# Reading a nanobody interface, mutation by mutation

The target, 2-amino-4-hydroxy-6-hydroxymethyldihydropteridine diphosphokinase from Moraxella: MTDGQVERLVIALGSNHQADTAFACALHKLNELGEIQLSQVVMGRDFTGRSQRVYHNACAYIVLTKSMQYTDIEQLLKQIERDCGRNPAKKCAEYDYEVAMDLDILAVFADDKWQMNPARLPLKSHDLSGVKEVAGFLLA

The starting binder, a 113-residue nanobody: QVQLQESGGGLVQPGGSLRLSCAASGTISGSYFLGWYRQAPGKERELVASILKSGTTYYAESVEGRFTISRDNVKNTLYLQMNSLKPEDTAMYYCRDYNRNSWGQGTQVTVSS

Predicted complex (target, then binder):
């Protein structure tokens, strides 16, 4: 990713454990960072078999009030994941794998251009509708 | 496009109460995340309160305990009950639909000392 100052970003939000509480916590903290637009929340099962729980997924487009370095955003999102979920959530039994709150950077705007996160390509199917809603220009 | 229309603002004495409403021309009940913002003269717009579709709420520290956000998904309306009003609550109040990326036109609240 970039070494420049990030001004805007698109993230994926995911949860399969107490998702309403996790989303409320994460959205509140993200709302303090800047102005957000949120896609509708979609629900589905994890087709990889890692969990029998229902996933809740959405995407957010965020305009940061104060620009930040990419690595600082990564650390901040990891802290939000911890604050809004439990650390052992990813160590549950194979068929009851909990994801309290996942926040993944899909794209950032820095150096006057949008840059996709190569670690998140190709976009997962459950993120496509959310990206179309809040950042459809990325799919062109 | 969904239009949001605030109402319920006005002039009130310190310690008084007002109830703001936000009605939508479309359905607000389909939106997952809604909020109230305010903007005082010469200041940036600030978050006052937010609410999820489930009813889970968050409040700015300056209004916690005095303001109550609620939503009526049947009537498609967002509310802000404001009690124990102070002069520093004087501002234009806006409703926000984060899913539709839309703002209302605002309703003025003036708390005169």
């Amino acid at each position: 990713m970039t070494d420049g100052q990030v001004e805007r970003l698109v993230i994926a939000l995911g949860s399969n454990h107490q998702a309403d509480t996790a989303f409320a916590c994460a959205l509140h903290k993200l709302n303090e960072l800047g102005e957000i637009q949120l896609s509708q929340v979609v629900m589905g099962r994890d087709f990889t078999g890692r969990s029998q729980r229902v996933y809740h997924n959405a995407c957010a487009y965020i305009v940061l009030t104060k620009s930040m370095q990419y690595t600082d955003i990564e650390q901040l999102l990891k802290q939000i994941e911890r604050d809004c979920g439990r650390n052992p959530a990813k160590k549950c039994a194979e068929y009851d794998y909990e994801v309290a709150m996942d926040l993944d950077i899909l794209a950032v705007f820095a150096d006057d251009k949008w840059q996709m996160n190569p670690a998140r390509l190709p976009l997962k199917s459950h993120d496509l509708s959310g990206v179309k809603e809040v950042a459809g220009f990325l799919l062109a | 496009q969904v239009q949001l229309q605030e109402s319920g603002g006005g002039l009130v004495q310190p310690g008084g109460s007002l109830r703001l409403s936000c009605a939508a021309s479309g359905t607000i009940s389909g939106s997952y995340f809604l909020g109230w913002y305010r903007q005082a003269p010469g200041k940036e717009r600030e978050l006052v309160a937010s609410i999820l579709k489930s009813g889970t709420t968050y409040y700015a520290e300056s209004v916690e305990g005095r303001f109550t956000i609620s939503r009526d998904n049947v009537k498609n309306t967002l509310y802000l009950q404001m009690n124990s009003l102070k002069p520093e609550d004087t501002a234009m109040y806006y409703c926000r639909d984060y899913n539709r990326n839309s703002w209302g036109q605002g309703t003025q609240v003036t708390v005169s000392s």

The site spans a helical stretch of the target from Ala19 to Asn31, a strand from Glu35 to Leu38, and the adjoining loop residues Ser39 to Val41. Numbering runs sequentially along each chain and follows no antibody scheme. All structures and binding changes here are computed, with none measured in the lab. Each design is made from the best design so far and compared with it.

## CDR1 between helix and strand

Q: The binder's Tyr32 rests against the target's Phe23, Leu27, Leu38 and Val41. What does Y32G do?

A: The modelled interaction gets much weaker, and no reliable pose emerges. Glycine has no side chain, so it probably leaves this hydrophobic patch uncovered. The starting design stays.

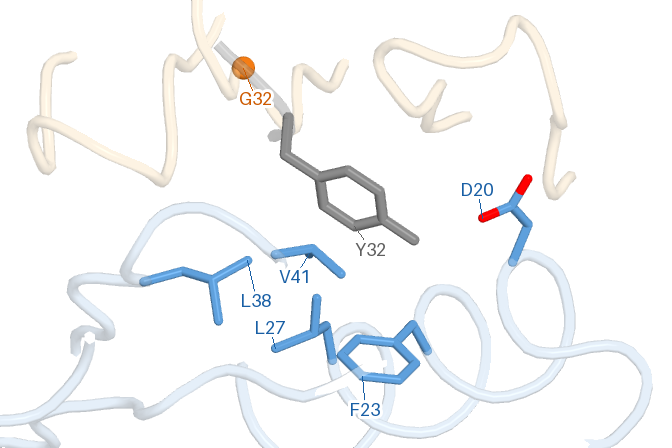
Y32G beside target Phe23, Leu27, Leu38 and Val41, with the old side chain gray, the new one orange and target residues blue. In every panel, a dashed line is a polar contact in that particular model; the text follows the consensus of the predictions, so the two can differ.

Q: The binder's Ser31 only grazes target Gln40, while Tyr32 covers the hydrophobic patch. How do S31G and Y32F fare together?

A: The pair is computed to be strongly unfavorable and is dropped. The binder has no dependable placement. Losing the tyrosine hydroxyl or loosening the loop with glycine could each contribute.

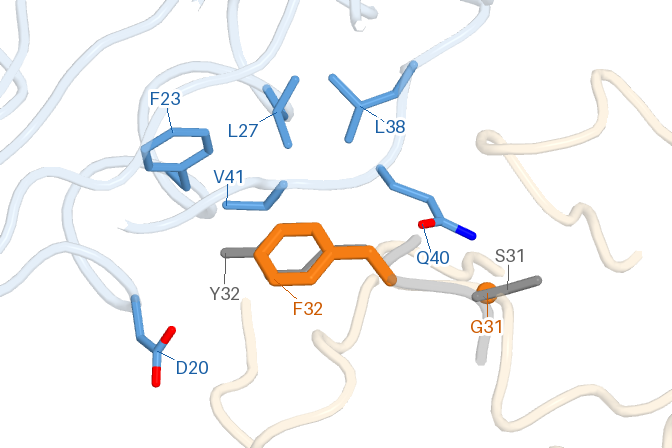
S31G and Y32F near target Asp20, Phe23, Leu38 and Gln40.

## CDR2 along the helix

Q: The binder's Tyr58 lies against target Ala24, Cys25 and His28 and hydrogen-bonds to the Cys25 backbone. Its Asn101 touches target Gln37. What follows from Y58H with N101T?

A: Modelled binding weakens sharply, so neither is kept. His58 retains only His28, and Thr101 finds no lasting partner. Binder Tyr37 gains packing on Asn31, but hydrogen bonds to the target backbone at Ile36, Ser39 and Gln40 disappear, suggesting a wider shift.

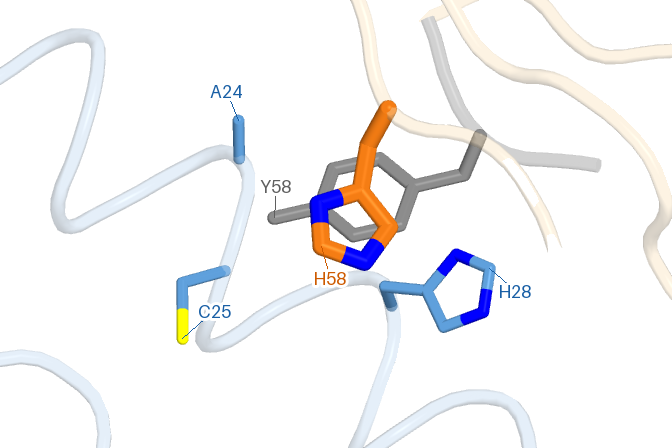
Y58H beside target Ala24, Cys25 and His28.

Q: The binder's Leu52 sits on target Asp20 and Ala24, near Tyr58 on the same helix. What happens with L52V and Y58V?

A: The modelled interaction gets stronger, making this the best design so far. Val52 keeps leucine's partners, and Val58 holds Ala24 and His28 while giving up Cys25. Binder Ser50 gains a hydrogen bond to His28, and Ser54 now packs against Asp20. The compact pair may let CDR2 settle closer, though neither mutation can be credited alone.

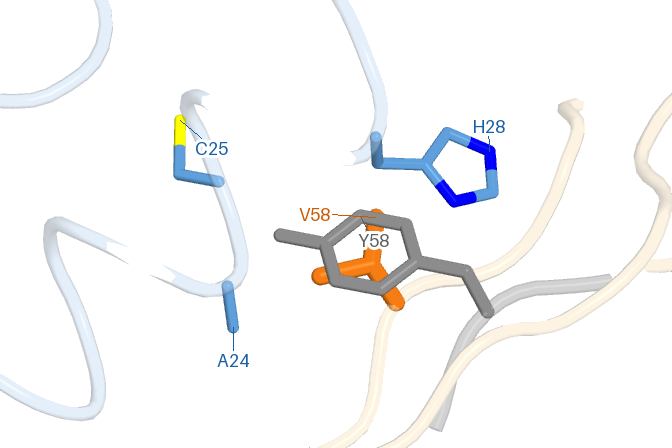
Y58V beside target Ala24, Cys25 and His28.

Q: The binder's Tyr59 hardly reaches target His28. What is the effect of Y59W?

A: It is computed to be highly unfavorable and is discarded. Trp59 makes the same marginal contact, so the contacts do not explain the loss.

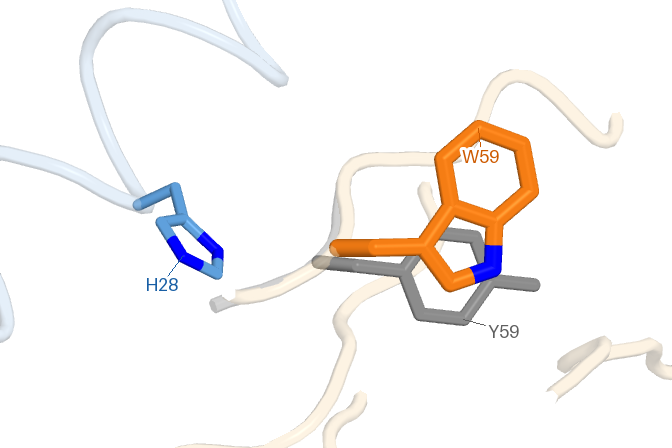
Y59W near target His28.

Q: The binder's Ser54 packs against and hydrogen-bonds to target Asp20, while Tyr59 skims His28. How does S54Q with Y59R compare?

A: The modelled interaction gets weaker, and both are left behind. Gln54 has no stable contact, and Arg59 remains peripheral. Glutamine may be too long to present its hydrogen-bond donor to Asp20, although Arg59 could share the blame.

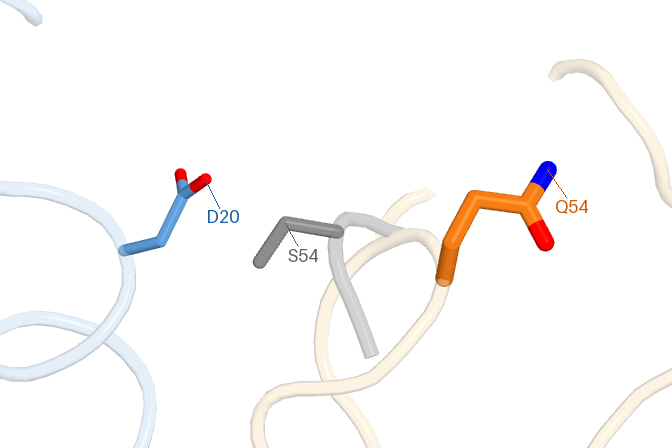
S54Q beside target Asp20.

## CDR3 beside the strand

Q: The binder's Tyr98 packs against target Asn31 and Ile36, hydrogen-bonds to Asn31, and pairs backbone to backbone with Leu38. What does Y98F change?

A: Predicted binding strengthens, and Phe98 joins both valines in the best design so far. The bond to Asn31 goes, while the packing and backbone pairing remain. The ring apparently does the useful work, and the hydroxyl may not repay the cost of shedding water.

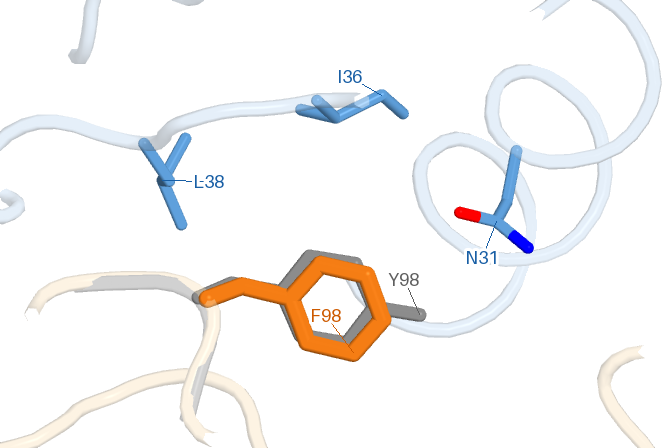
Y98F beside target Asn31, Ile36 and Leu38.

## Across the helical face and strand

Q: The binder's Ser50 hydrogen-bonds to target His28. What comes of S50Q?

A: The modelled interaction becomes far weaker, so serine stays. Gln50 packs against His28 and bonds to the Ala24 backbone instead. Binder Phe33 gains Leu38, but Tyr32 loses Leu27, and Leu47 loses His28 and Asn31. The longer side chain probably pushes its neighbors off the helix.

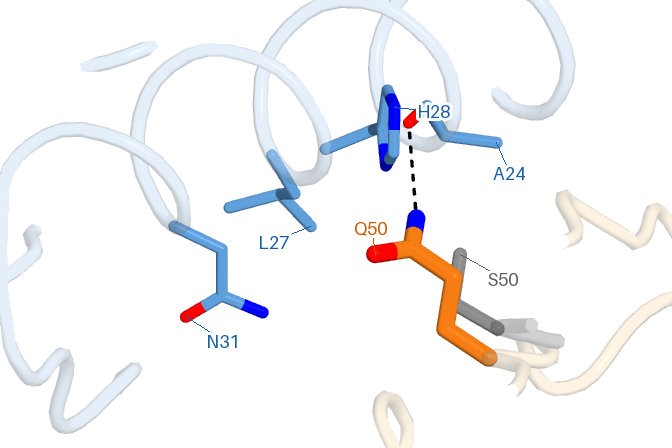
S50Q among target Ala24, Leu27, His28 and Asn31.

Q: In the best design so far, the binder's Tyr32 covers its patch and also hydrogen-bonds to target Asp20. Phe98 lies on target Asn31 and Ile36 and pairs with Leu38. What about Y32V with F98V?

A: Computed to be very unfavorable, this design is set aside. No trustworthy pose is found. Valine is hydrophobic but probably too short to replace these rings, though the two losses cannot be separated.

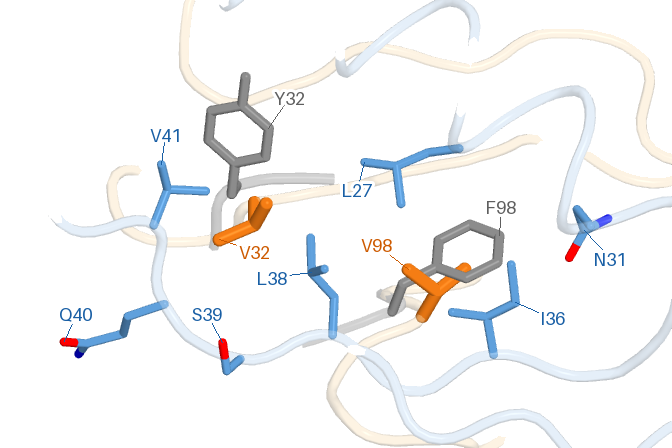
Y32V and F98V, laid onto the earlier design's pose, near target Leu27, Asn31, Ile36, Leu38 and Val41.

Q: The binder's Ser54 touches target Asp20 and hydrogen-bonds to it. What does S54N do?

A: The modelled interaction is essentially unchanged, and serine is retained. Asn54 makes the same contacts, suggesting that either short donor suits this carboxylate.

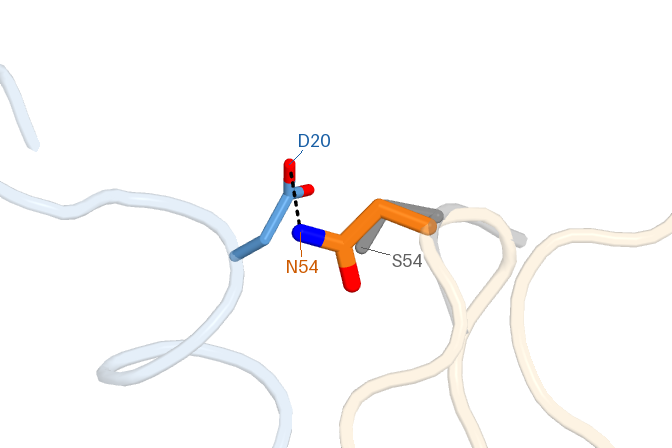
S54N beside target Asp20.

Q: The binder's Ser50 bonds to target His28, and Val52 rests on Ala24. How do S50L and V52N fare?

A: Predicted binding falls steeply, and neither is carried forward. The model cannot place the binder with confidence. Leucine adds bulk and cannot make serine's hydrogen bond, while asparagine puts a polar group against alanine's methyl. Either could be responsible.

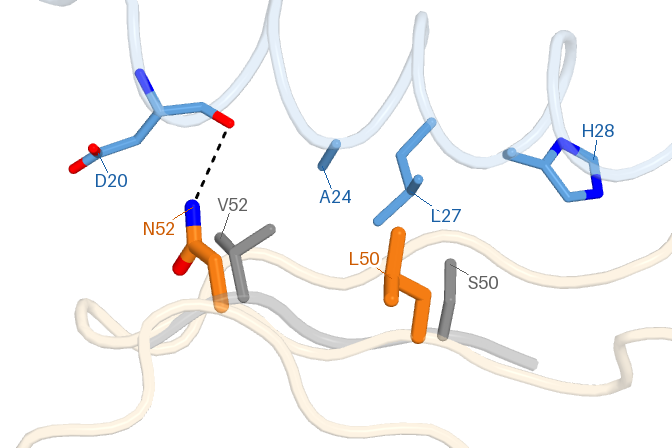
S50L and V52N near target Asp20, Ala24, Leu27 and His28.

Q: The binder's Thr56 now lies against target Ala24, and Asn101 against Gln37. What results from T56F with N101D?

A: The combination is computed to be unfavorable and is dropped. Phe56 keeps Ala24 and reaches Thr21, but Asp101 scarcely meets Gln37. The ring may be too bulky, or the new negative charge may be poorly placed.

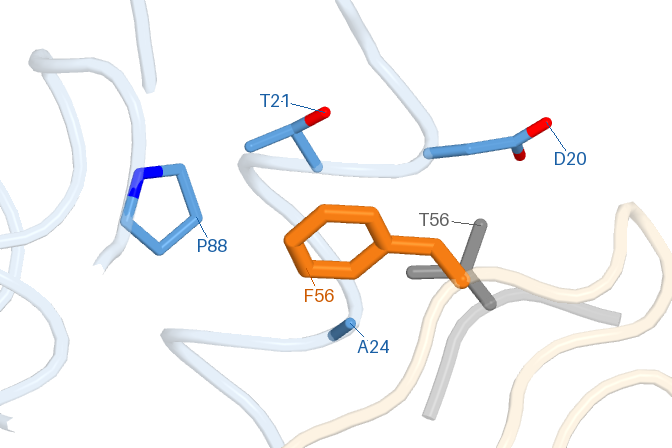
T56F near target Asp20, Thr21 and Ala24.

## CDR1 and CDR2 together

Q: The binder's Tyr32 spans target Asp20 and the hydrophobic patch, while Tyr59 just brushes His28. What happens with Y32S and Y59N?

A: The modelled interaction gets much weaker, leaving the best design so far in place. Ser32 turns to hydrogen bonds with Gln40 and the Val41 backbone, and Asn59 stays marginal. Binder Phe33 moves onto Phe23, Leu38 and Val41, while Phe98 loses its packing and backbone pairing. The binder seems to shift to fill the vacated patch, pulling CDR3 away.

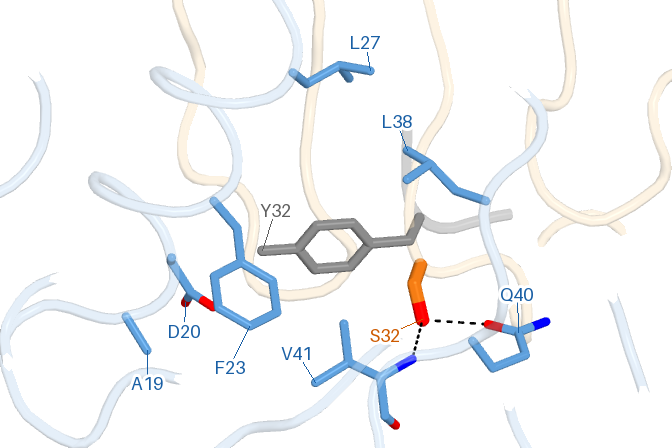
Y32S near target Phe23, Leu38, Gln40 and Val41.

Q: The binder's Phe33 packs against target Leu27, and Tyr59 lies at the fringe of His28. How does F33V with Y59F compare?

A: This pair is computed to be strongly unfavorable and is not kept. Val33 only grazes Leu27 and Leu38, and Phe59 remains peripheral. Binder Glu44 picks up target Thr65, but Tyr32 loses Leu27 and Leu38, and Phe98 loses Asn31. The ring at 33 may brace its neighbors, although a cost from Phe59 cannot be excluded.

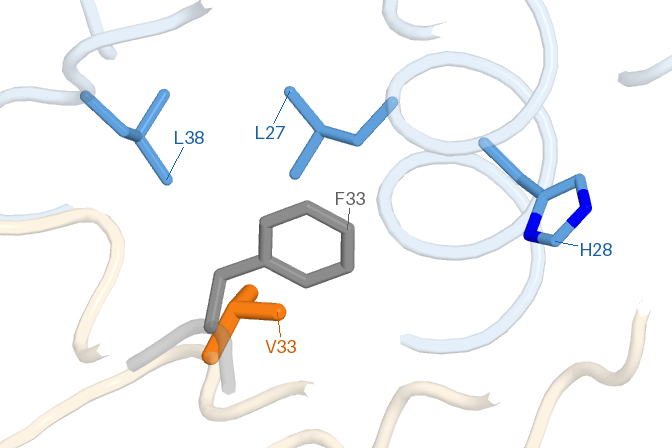
F33V beside target Leu27, His28 and Leu38.

Q: The binder's Tyr32 and Ser54 both hydrogen-bond to target Asp20, with Tyr32 also covering the patch. What do Y32D and S54Q do?

A: Modelled binding is far weaker, and both are discarded. Asp32 touches only Val41, bonding to its backbone, and Gln54 meets Asp20 without a hydrogen bond. A carboxylate probably fits badly on a hydrophobic surface near another acid.

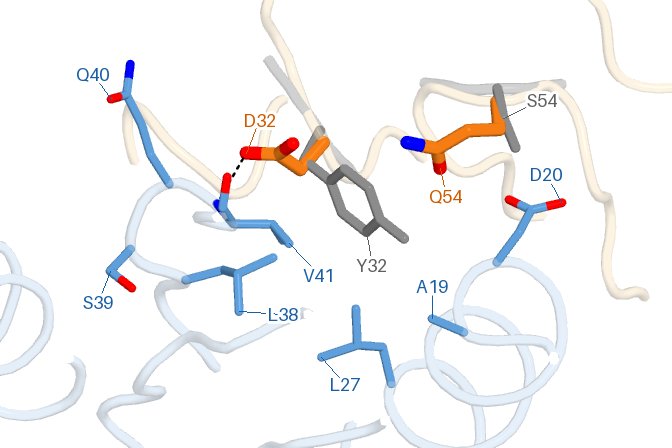
Y32D and S54Q near target Asp20, Leu27, Leu38 and Val41.

Q: The binder's Val58 sits on target Ala24 and His28, and Tyr32 links Asp20 to the patch. What follows from Y32F with V58Q?

A: The modelled interaction gets weaker, so the best design so far stands. Phe32 keeps Phe23, Leu27 and Val41 but loses Leu38 and the Asp20 bond. Gln58 adds Cys25 to valine's contacts. Both designs containing Phe32 fall short, which suggests that the hydroxyl matters, though neither isolates it.

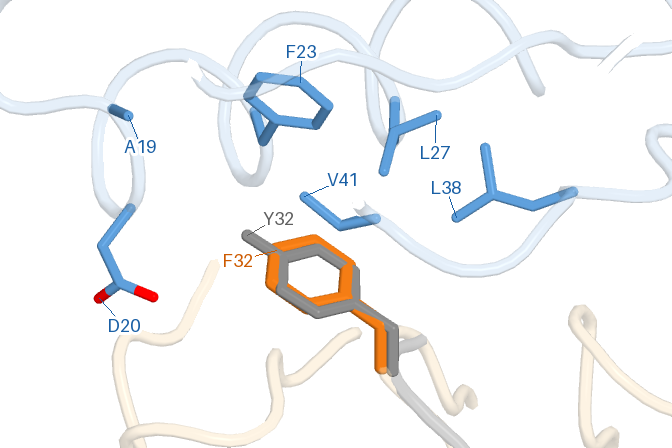
Y32F among target Asp20, Phe23, Leu27, Leu38 and Val41.

Q: The binder's Phe33 rests on target Leu27, and Thr56 on Ala24. How do F33Y and T56V fare?

A: The pair is computed to be favorable, and both are kept. Tyr33 holds Leu27, adds Leu38 and hydrogen-bonds to Asn31, while Val56 packs against Asp20 as well as Ala24. Binder Tyr32 loses Leu27, and Ser50 loses its His28 bond. The new hydrogen bond and added packing plausibly outweigh these losses, though each mutation's share is unknown.

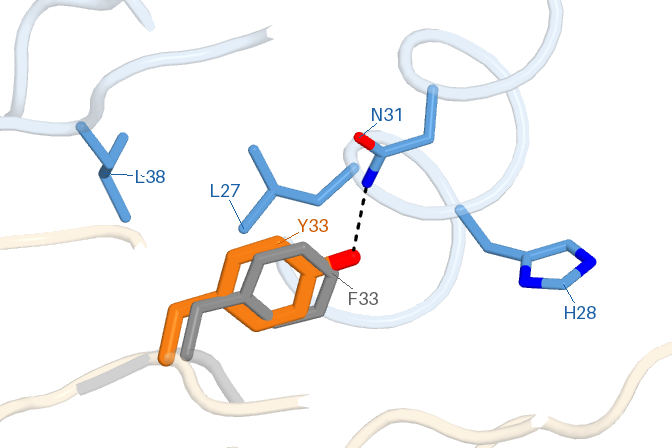
F33Y beside target Leu27, His28, Asn31 and Leu38.

## What this target wants

The best design overall carries F33Y, L52V, T56V, Y58V and Y98F. Its interface is modelled with confidence, and its predicted binding is much stronger than the starting design's.

Its sequence: QVQLQESGGGLVQPGGSLRLSCAASGTISGSYYLGWYRQAPGKERELVASIVKSGVTVYAESVEGRFTISRDNVKNTLYLQMNSLKPEDTAMYYCRDFNRNSWGQGTQVTVSS

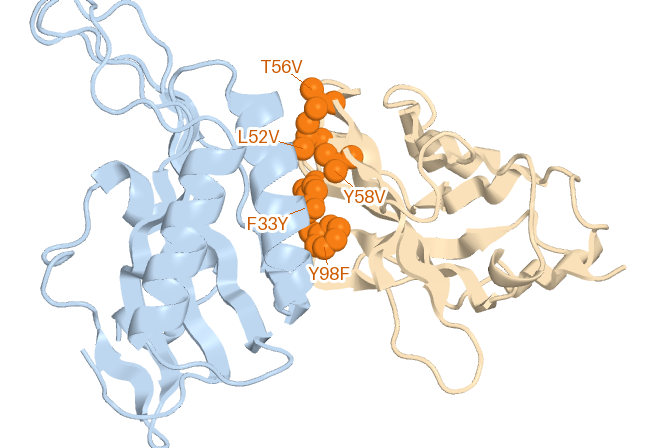
The final complex, with the target pale blue, the binder pale orange and side chains that differ from the start as orange spheres.

The predictions favor aromatic rings at binder positions 32, 33 and 98. Tyr32 covers target Phe23, Leu38 and Val41 and bonds to Asp20. Tyr33 spans Leu27 and Leu38 and bonds to Asn31. Position 98 does better with phenylalanine than tyrosine against Asn31 and Ile36. Around these rings, binder Gly30, Arg96, Phe98 and Asn99 hydrogen-bond to the target's strand and adjoining loop.

Along the helix, the predictions favor compact side chains: valines at binder positions 52, 56 and 58 around target Ala24, serine at 50, and serine or asparagine at 54 facing Asp20.

They argue against small or acidic residues at 32, extra bulk at 50 and glutamine at 54. Every design that replaces Tyr59 or Asn101 also fares worse, although only Y59W is tested alone. Even a residue that hardly meets the target may be worth preserving.